The target is a recombinase family protein from Vibrio, possibly a single domain of it.

Target sequence: MKYGFAVRDNDYDMQIKAIKEYQCDQIEETGSLIQLSGQLQPGDVVVCWRVDKLANTVAEMQGVLDAIHQAGAAVILLQEKLNSATDSQQLLDQVVAMTAKIECR

Starting nanobody, numbered sequentially along the chain: QVQLVESGGGLVQPGGSLRLSCAASRSISGFKAMGWYRQAPGKERESVASHSYDGSTDYADSVKGRFTISRDNAKNTVYLQMNSLKPEDTAVYYCTTEARFSGERSWGQGTQVTVSS

Folding the sequences together gives this model.
């Protein structure tokens, strides 16, 4: 199942447009990705417009990404053109590491 | 959180073999690394073998050539094949995981391996 995840912020319309174009089965706009991760099955995909929409802090983002992948699911980041099921695992690791370096300033 | 259950420990004579198993409650393809540590009485816990998600393996010098780590992602299980066992291999062996993004480490309860005549 493909779950589109969007947050209601200034980029909401761009997120929803991109998620719909990707043809997700559901769009989740409430709660957190941690809550969504509790229902993920192996082979499921979480689709998000941009990496910064995954969480409000880097620590939360790391926990969310751990939970998604430990459920056997994958994440797609549309703006980064990143699919954790098919791409090198180092690509997502690098994106998260760069985000952490910026936040720690 | 992830639960790790070790099995396959026991008493074996020097020169013998044992195969340890570690079953995980989560998809092991989602971890940065999985591996085995051991702790002998009065000693610090030490790394024995690790298997990274990129397929690379690493071994303590004291076990190279005798121990082999492997994994079965479909069964969410990691194995340690221990050959040519020596009395100095006597320890509690712990399965461990490292979370891919947070770096959080998780541990099993351990399984006793005793190598004695």
């Amino acid at each position: 199942m493909k779950y589109g995840f969007a947050v209601r912020d200034n980029d909401y319309d761009m997120q929803i447009k991109a998620i719909k174009e990707y043809q997700c089965d559901q769009i989740e706009e409430t709660g957190s990705l941690i809550q969504l991760s509790g229902q993920l099955q192996p082979g499921d995909v979480v689709v998000c417009w941009r990496v910064d929409k995954l969480a409000n802090t880097v620590a939360e983002m790391q926990g969310v990404l751990d939970a998604i992948h430990q459920a056997g699911a994958a994440v797609i980041l549309l703006q980064e053109k990143l699919n954790s099921a098919t791409d090198s695992q180092q690509l997502l690791d690098q994106v998260v590491a760069m985000t952490a370096k910026i936040e720690c300033r | 959180q992830v639960q790790l259950v070790e099995s396959g420990g026991g008493l074996v004579q020097p020169g013998g073999s044992l195969r340890l198993s570690c079953a995980a409650s989560r998809s092991i393809s989602g971890f940065k690394a999985m591996g085995w540590y051991r702790q002998a009485p009065g000693k610090e816990r030490e790394s024995v073998a690790s298997h990274s998600y990129d397929g690379s393996t690493d071994y303590a010098d004291s076990v190279k050539g005798r121990f082999t780590i492997s994994r079965d992602n479909a069964k969410n299980t990691v194995y340690l094949q221990m050959n040519s066992l020596k009395p100095e291999d006597t320890a509690v062996y712990y399965c461990t995981t490292e979370a891919r993004f947070s770096g959080e480490r998780s541990w099993g309860q351990g399984t006793q391996v005793t190598v004695s005549s």

All structures here are computed rather than measured, so read every effect on binding as a prediction.

## Trial 1

Q: The binder's R26, in CDR1, rests against target Q70. Its F101, in CDR3, packs against target Q62, L65, D66, L92, D93 and V96, with backbone hydrogen bonds to Q62 and D66. What does R26Q+F101I do?

A: Predicted affinity falls sharply, and no reliable binding pose emerges. Losing a positive charge or a broad aromatic ring could be responsible, but the pair cannot be separated.

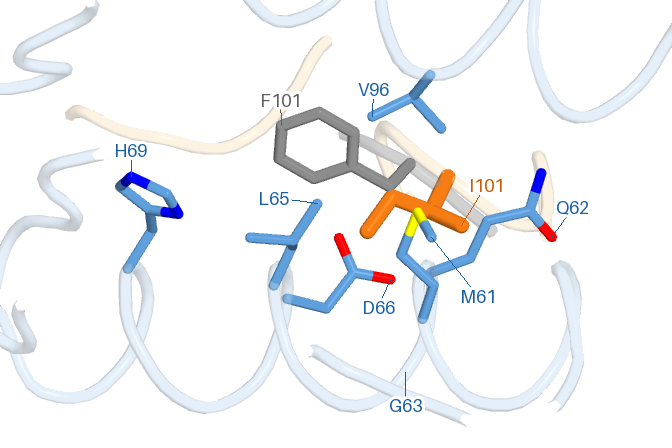
F101I near target Q62, L65 and V96, with the old side chain gray, the new one orange and target residues blue. Each close-up shows one of several predicted models, with close polar atoms joined by dashes; only those that persist from model to model count as bonds in the text.

## Trial 2

Q: The binder's D54, in CDR2, has no stable contact with the target. What happens with D54R?

A: It is predicted to weaken binding greatly, leaving the placement uncertain. The mutation reverses a charge and adds bulk, but the contacts do not explain the result.

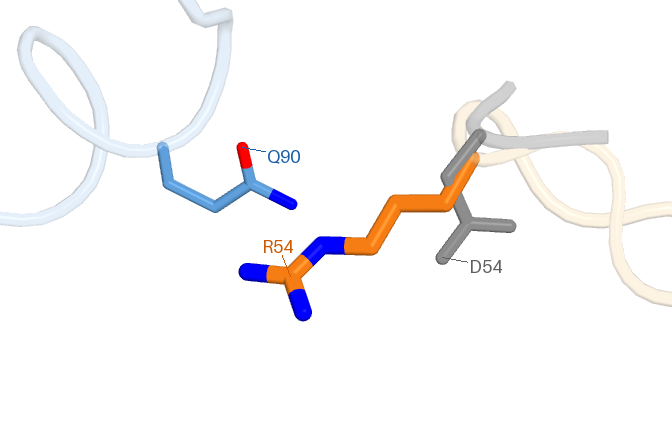
D54R and target Q90.

## Trial 3

Q: In CDR3, the binder's R100 forms a salt bridge with target D93, lies against Q89 and hydrogen-bonds to that residue's backbone. Its own backbone bonds to target D66. How does R100G fare?

A: The predicted loss is large, with no well-defined complex. Glycine cannot make the side-chain contacts and may loosen the loop, which suggests that arginine's reach and charge anchor CDR3.

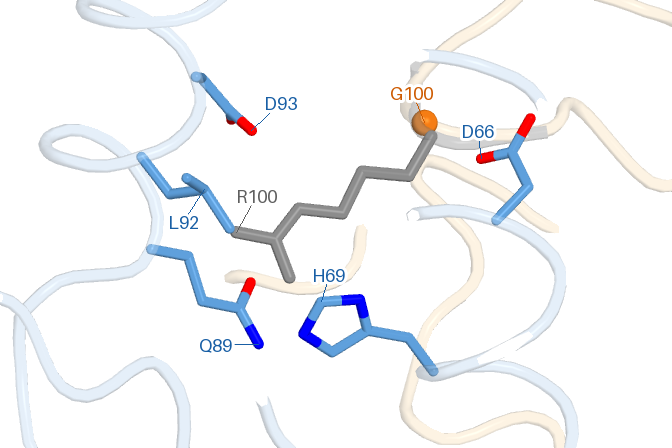
R100G with target D66, Q89 and D93.

## Trial 4

Q: The binder's R26 packs against target Q70. What is the effect of R26L alone?

A: The predicted effect is strongly negative, and the nanobody has no dependable pose. Leucine offers a hydrophobic surface but is shorter and uncharged, so length or positive charge may matter here.

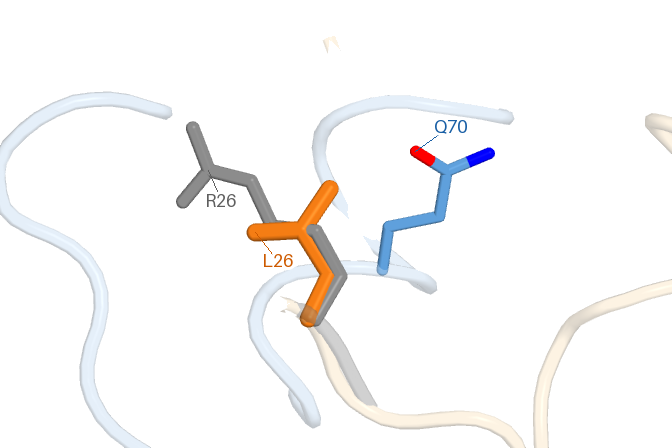
R26L beside target Q70.

## Trial 5

Q: The binder's S102, in CDR3, hydrogen-bonds to target D66 through both backbone and side chain. What follows from S102N?

A: The mutation is predicted to diminish binding severely, and the modeled arrangement becomes unreliable. Asparagine can donate hydrogen bonds, but its longer amide probably cannot match the geometry of a compact hydroxyl beside the aspartate.

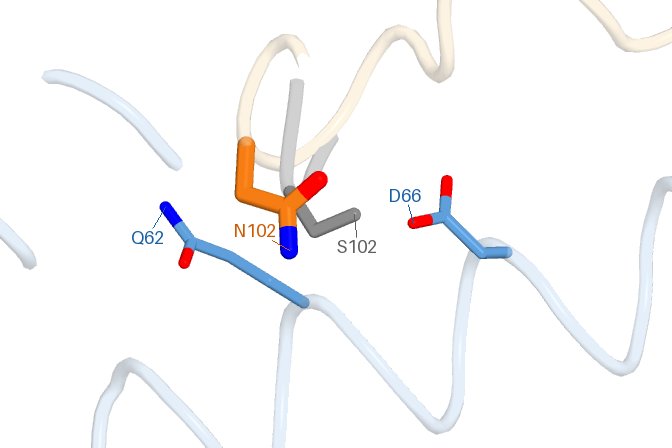
S102N with target Q62 and D66.

## Trial 6

Q: In CDR1, the binder's S27 sits against target Q70, their backbones hydrogen-bonded, while its G30 only grazes target H69 and Q70. How does S27N+G30D compare with the parent sequence?

A: It brings a large predicted loss and no trustworthy pose. Both mutations enlarge small residues and could disturb the backbone pairing, though neither can be singled out.

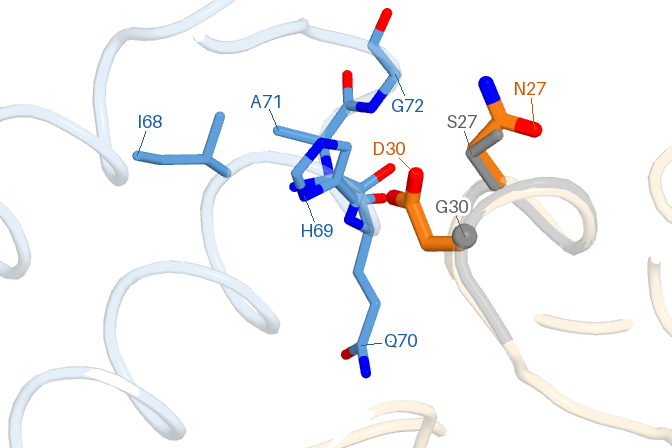
S27N+G30D near target H69, Q70 and A71.

## Trial 7

Q: The binder's R26 leans on target Q70. What does R26K change?

A: Predicted affinity rises, and this variant becomes the parent sequence. K26 still packs against Q70. Unlike glutamine and leucine, lysine preserves a long, positively charged side chain, which may be why it is tolerated. The contact with Q70 does not explain its advantage over arginine.

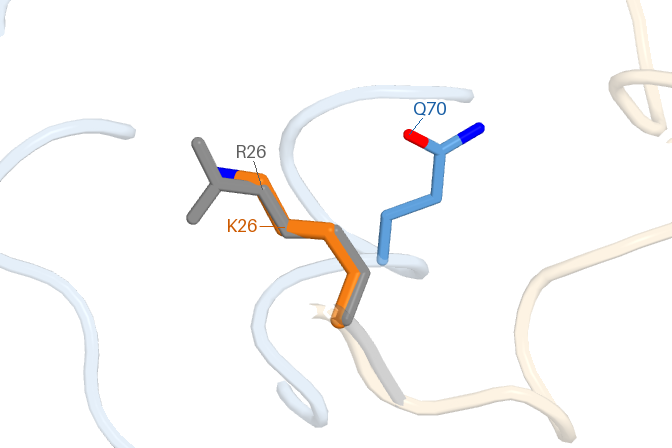
R26K beside target Q70.

## Trial 8

Q: In the new parent sequence, the binder's Y53 in CDR2 packs against target Q89 and hydrogen-bonds to D93. The binder's F101 keeps its earlier contacts and also touches target H69. What does Y53E+F101L do?

A: The pair is predicted to weaken binding substantially, and no convincing complex forms. Glutamate could be repelled by target D93, and leucine covers less surface than phenylalanine. Either or both may contribute.

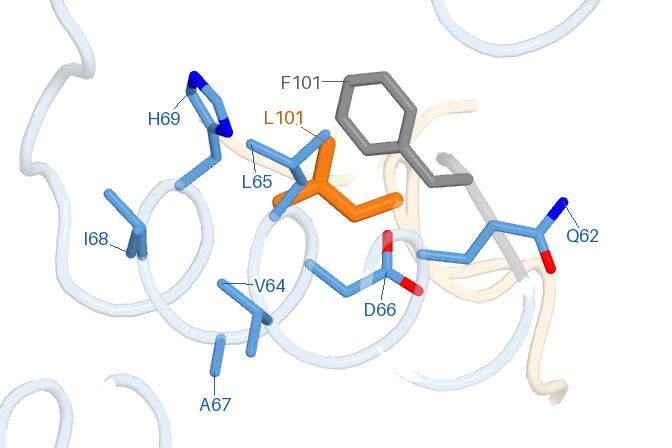
F101L near target Q62, L65, D66 and H69.

## Trial 9

Q: The binder's G30 makes only glancing contact with target H69 and Q70. How does G30Y turn out?

A: Predicted affinity drops steeply, and the pose is uncertain. Together with the variant containing G30D, this suggests that the loop needs glycine's small size or backbone freedom.

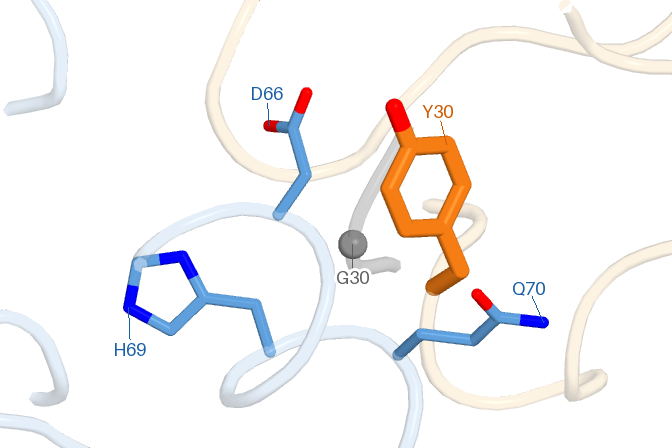
G30Y with target D66, H69 and Q70.

## Trial 10

Q: Both the backbone and the hydroxyl of the binder's S102 bond to target D66. What is the result of S102P?

A: A large predicted loss follows, without a settled pose. Proline has neither a hydroxyl nor a backbone NH, so it probably forfeits both bonds. Its ring may also distort CDR3.

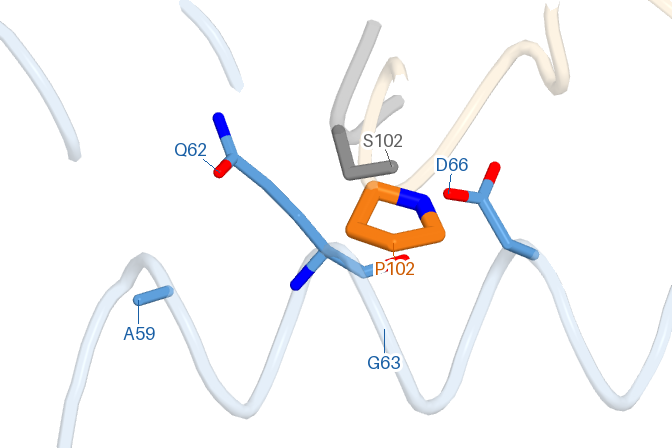
S102P near target Q62, G63 and D66.

## Trial 11

Q: The binder's S27 packs against target Q70 and pairs with its backbone, and the binder's A99, in CDR3, brushes target D66 and Q70. What happens with S27N+A99Y?

A: The predicted effect is heavily negative, with no credible placement. S27N has now appeared in two unfavorable pairs, but tyrosine at position 99 could crowd the interface on its own.

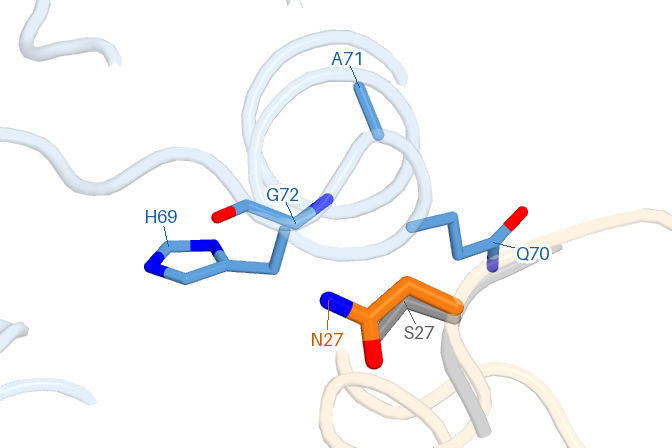
S27N near target H69, Q70 and A71.

## Trial 12

Q: The binder's Y53 contacts target Q89 and hydrogen-bonds to D93, while its S102 bonds twice to target D66. How does Y53M+S102T fare?

A: It is predicted to strengthen binding, and both mutations join K26 in the parent sequence. M53 keeps the packing against Q89 but gives up the D93 bond. T102 keeps both D66 bonds and adds packing against target Q62. Meanwhile, the binder's F101 loses its backbone bond to Q62 and its contact with target H69.

Threonine retains serine's hydroxyl and adds a methyl group, a plausible source of the gain. Methionine's flexible, nonpolar chain may help too, and neither mutation is tested alone.

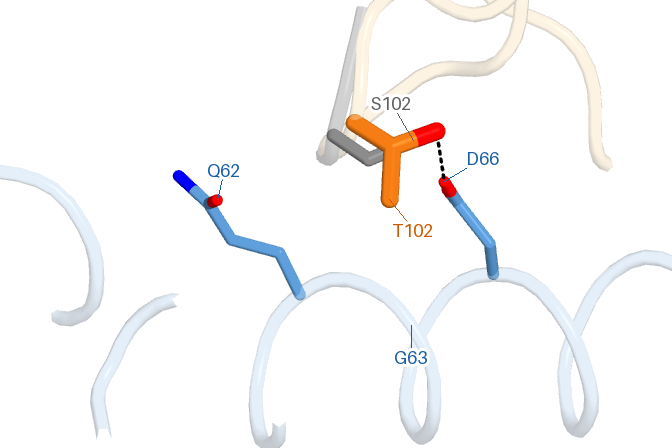
S102T with target Q62, G63 and D66.

## Trial 13

Q: The binder's R100 forms a salt bridge with target D93 and hydrogen-bonds to D66 and Q89. Its neighbor F101 spans target Q62, L65, D66, L92, D93 and V96. What does R100E+F101L do?

A: Predicted affinity falls a long way, and no reliable pose remains. Glutamate would put a negative charge near two target aspartates, while leucine removes the aromatic ring. Their separate effects are unknown.

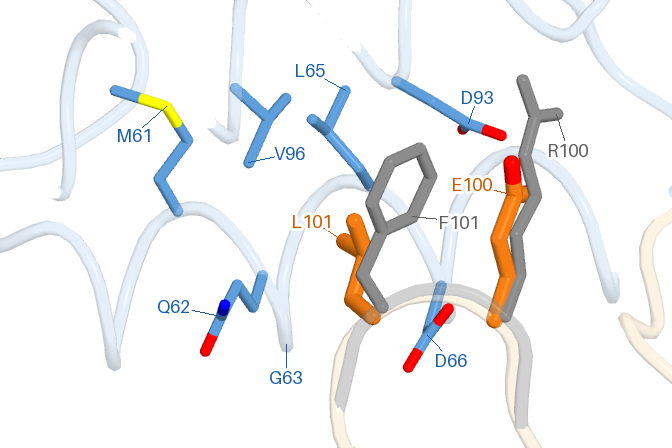
R100E+F101L near target L65, D66, D93 and V96.

## Trial 14

Q: The binder's F31, in CDR1, packs against target Q70. Its T102 touches target Q62 and bonds to D66. What comes of F31S+T102Y?

A: The combination is predicted to diminish binding greatly, leaving the complex poorly defined. Serine offers little packing surface, and tyrosine probably holds its hydroxyl too far out to bond with D66. Either could account for the loss.

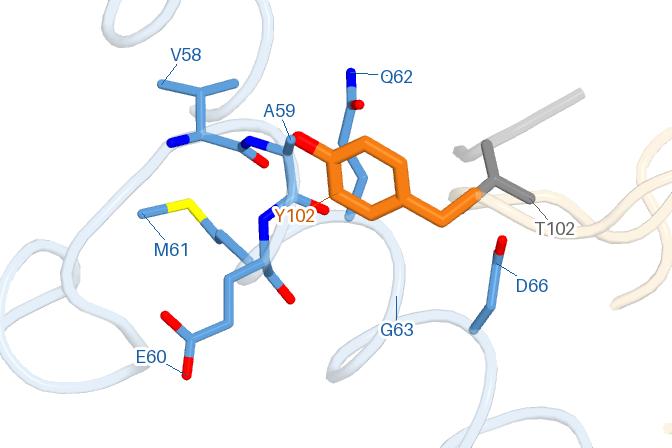
T102Y near target Q62, G63 and D66.

## Trial 15

Q: The binder's F31 lies against target Q70, and its R100 links to target D66, Q89 and D93. How does F31V+R100S compare?

A: There is a large predicted loss and no dependable pose. Serine cannot form the salt bridge, and R100G has shown that removing arginine can be enough. This trial therefore says little about valine at position 31.

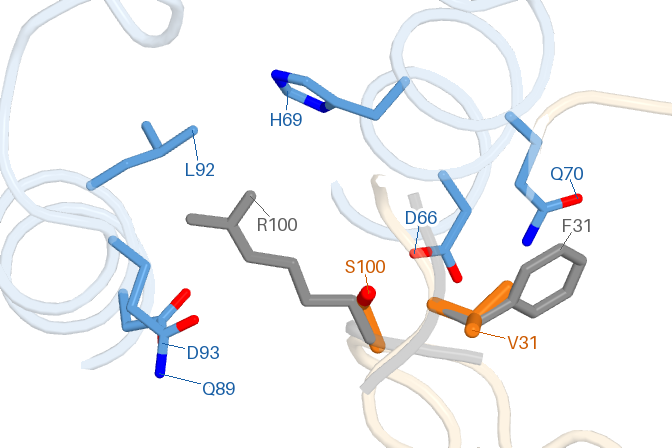
F31V+R100S with target D66, Q70, Q89 and D93.

## Trial 16

Q: The binder's F31 contacts target Q70, while its A99 only skims target D66 and Q70. What is the effect of F31Q+A99V?

A: The pair is predicted to weaken binding sharply, and the nanobody's position becomes uncertain. Glutamine may pack less well than the aromatic ring, or branched valine may crowd the loop. The trial does not distinguish these possibilities.

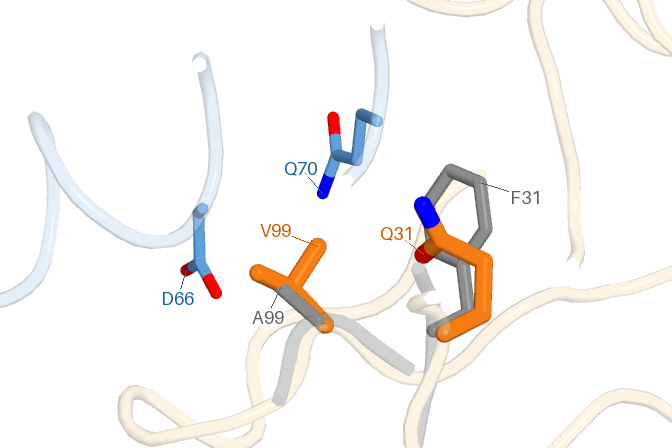
F31Q+A99V beside target D66 and Q70.

## Trial 17

Q: The binder's A99 makes light contact with target D66 and Q70. What does A99G do?

A: Predicted affinity is essentially unchanged, so the parent sequence keeps A99. G99 grazes the same two residues, and the binder's T102 gains packing against D66. The alanine methyl group appears to contribute little.

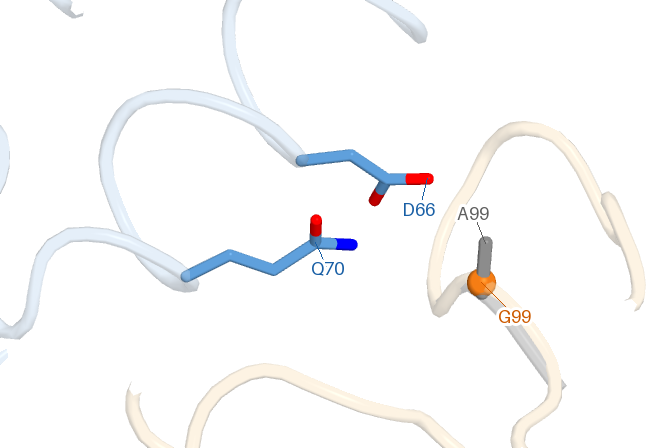
A99G beside target D66 and Q70.

## What this target wants

The best design carries R26K+Y53M+S102T. It shows a large predicted gain over the starting nanobody, and its interface is modeled with confidence.

Final sequence: QVQLVESGGGLVQPGGSLRLSCAASKSISGFKAMGWYRQAPGKERESVASHSMDGSTDYADSVKGRFTISRDNAKNTVYLQMNSLKPEDTAVYYCTTEARFTGERSWGQGTQVTVSS

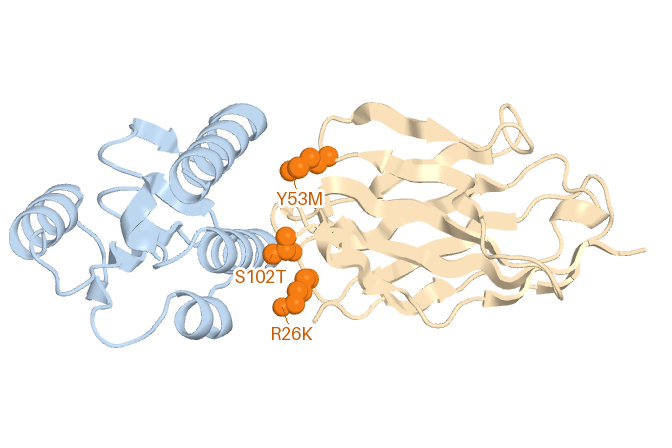
The whole final complex, with the target pale blue, the binder pale orange and the side chains that differ from the start as orange spheres.

The predictions favor a binder whose CDR3 grips the target's helical surface around D66 and D93. Binder position 100 suits arginine, whose long, positive side chain reaches target D93 and Q89. Position 102 suits a small hydroxyl residue with a free backbone NH for target D66, and threonine also reaches Q62. Between them, F101 makes the broadest contact, including the hydrophobic target residues L65, L92 and V96. Every variant replacing it has a large predicted loss, although each also carries a second mutation.

CDR1 gathers around target Q70. Here the predictions favor a positive residue at binder position 26, preferably lysine, and glycine at 30. S27 and F31 look worth keeping, though they too are changed only in pairs. In CDR2, M53 packs against target Q89 without needing tyrosine's hydrogen bond to D93.

The predictions disfavor removing the positive charge at binder positions 26 or 100, placing asparagine or proline at 102, and introducing tyrosine at 30 or arginine at 54. Paired mutations also suggest avoiding acidic side chains near target D93 and anything larger than alanine at binder position 99. A residue with little or no target contact is not necessarily free to change.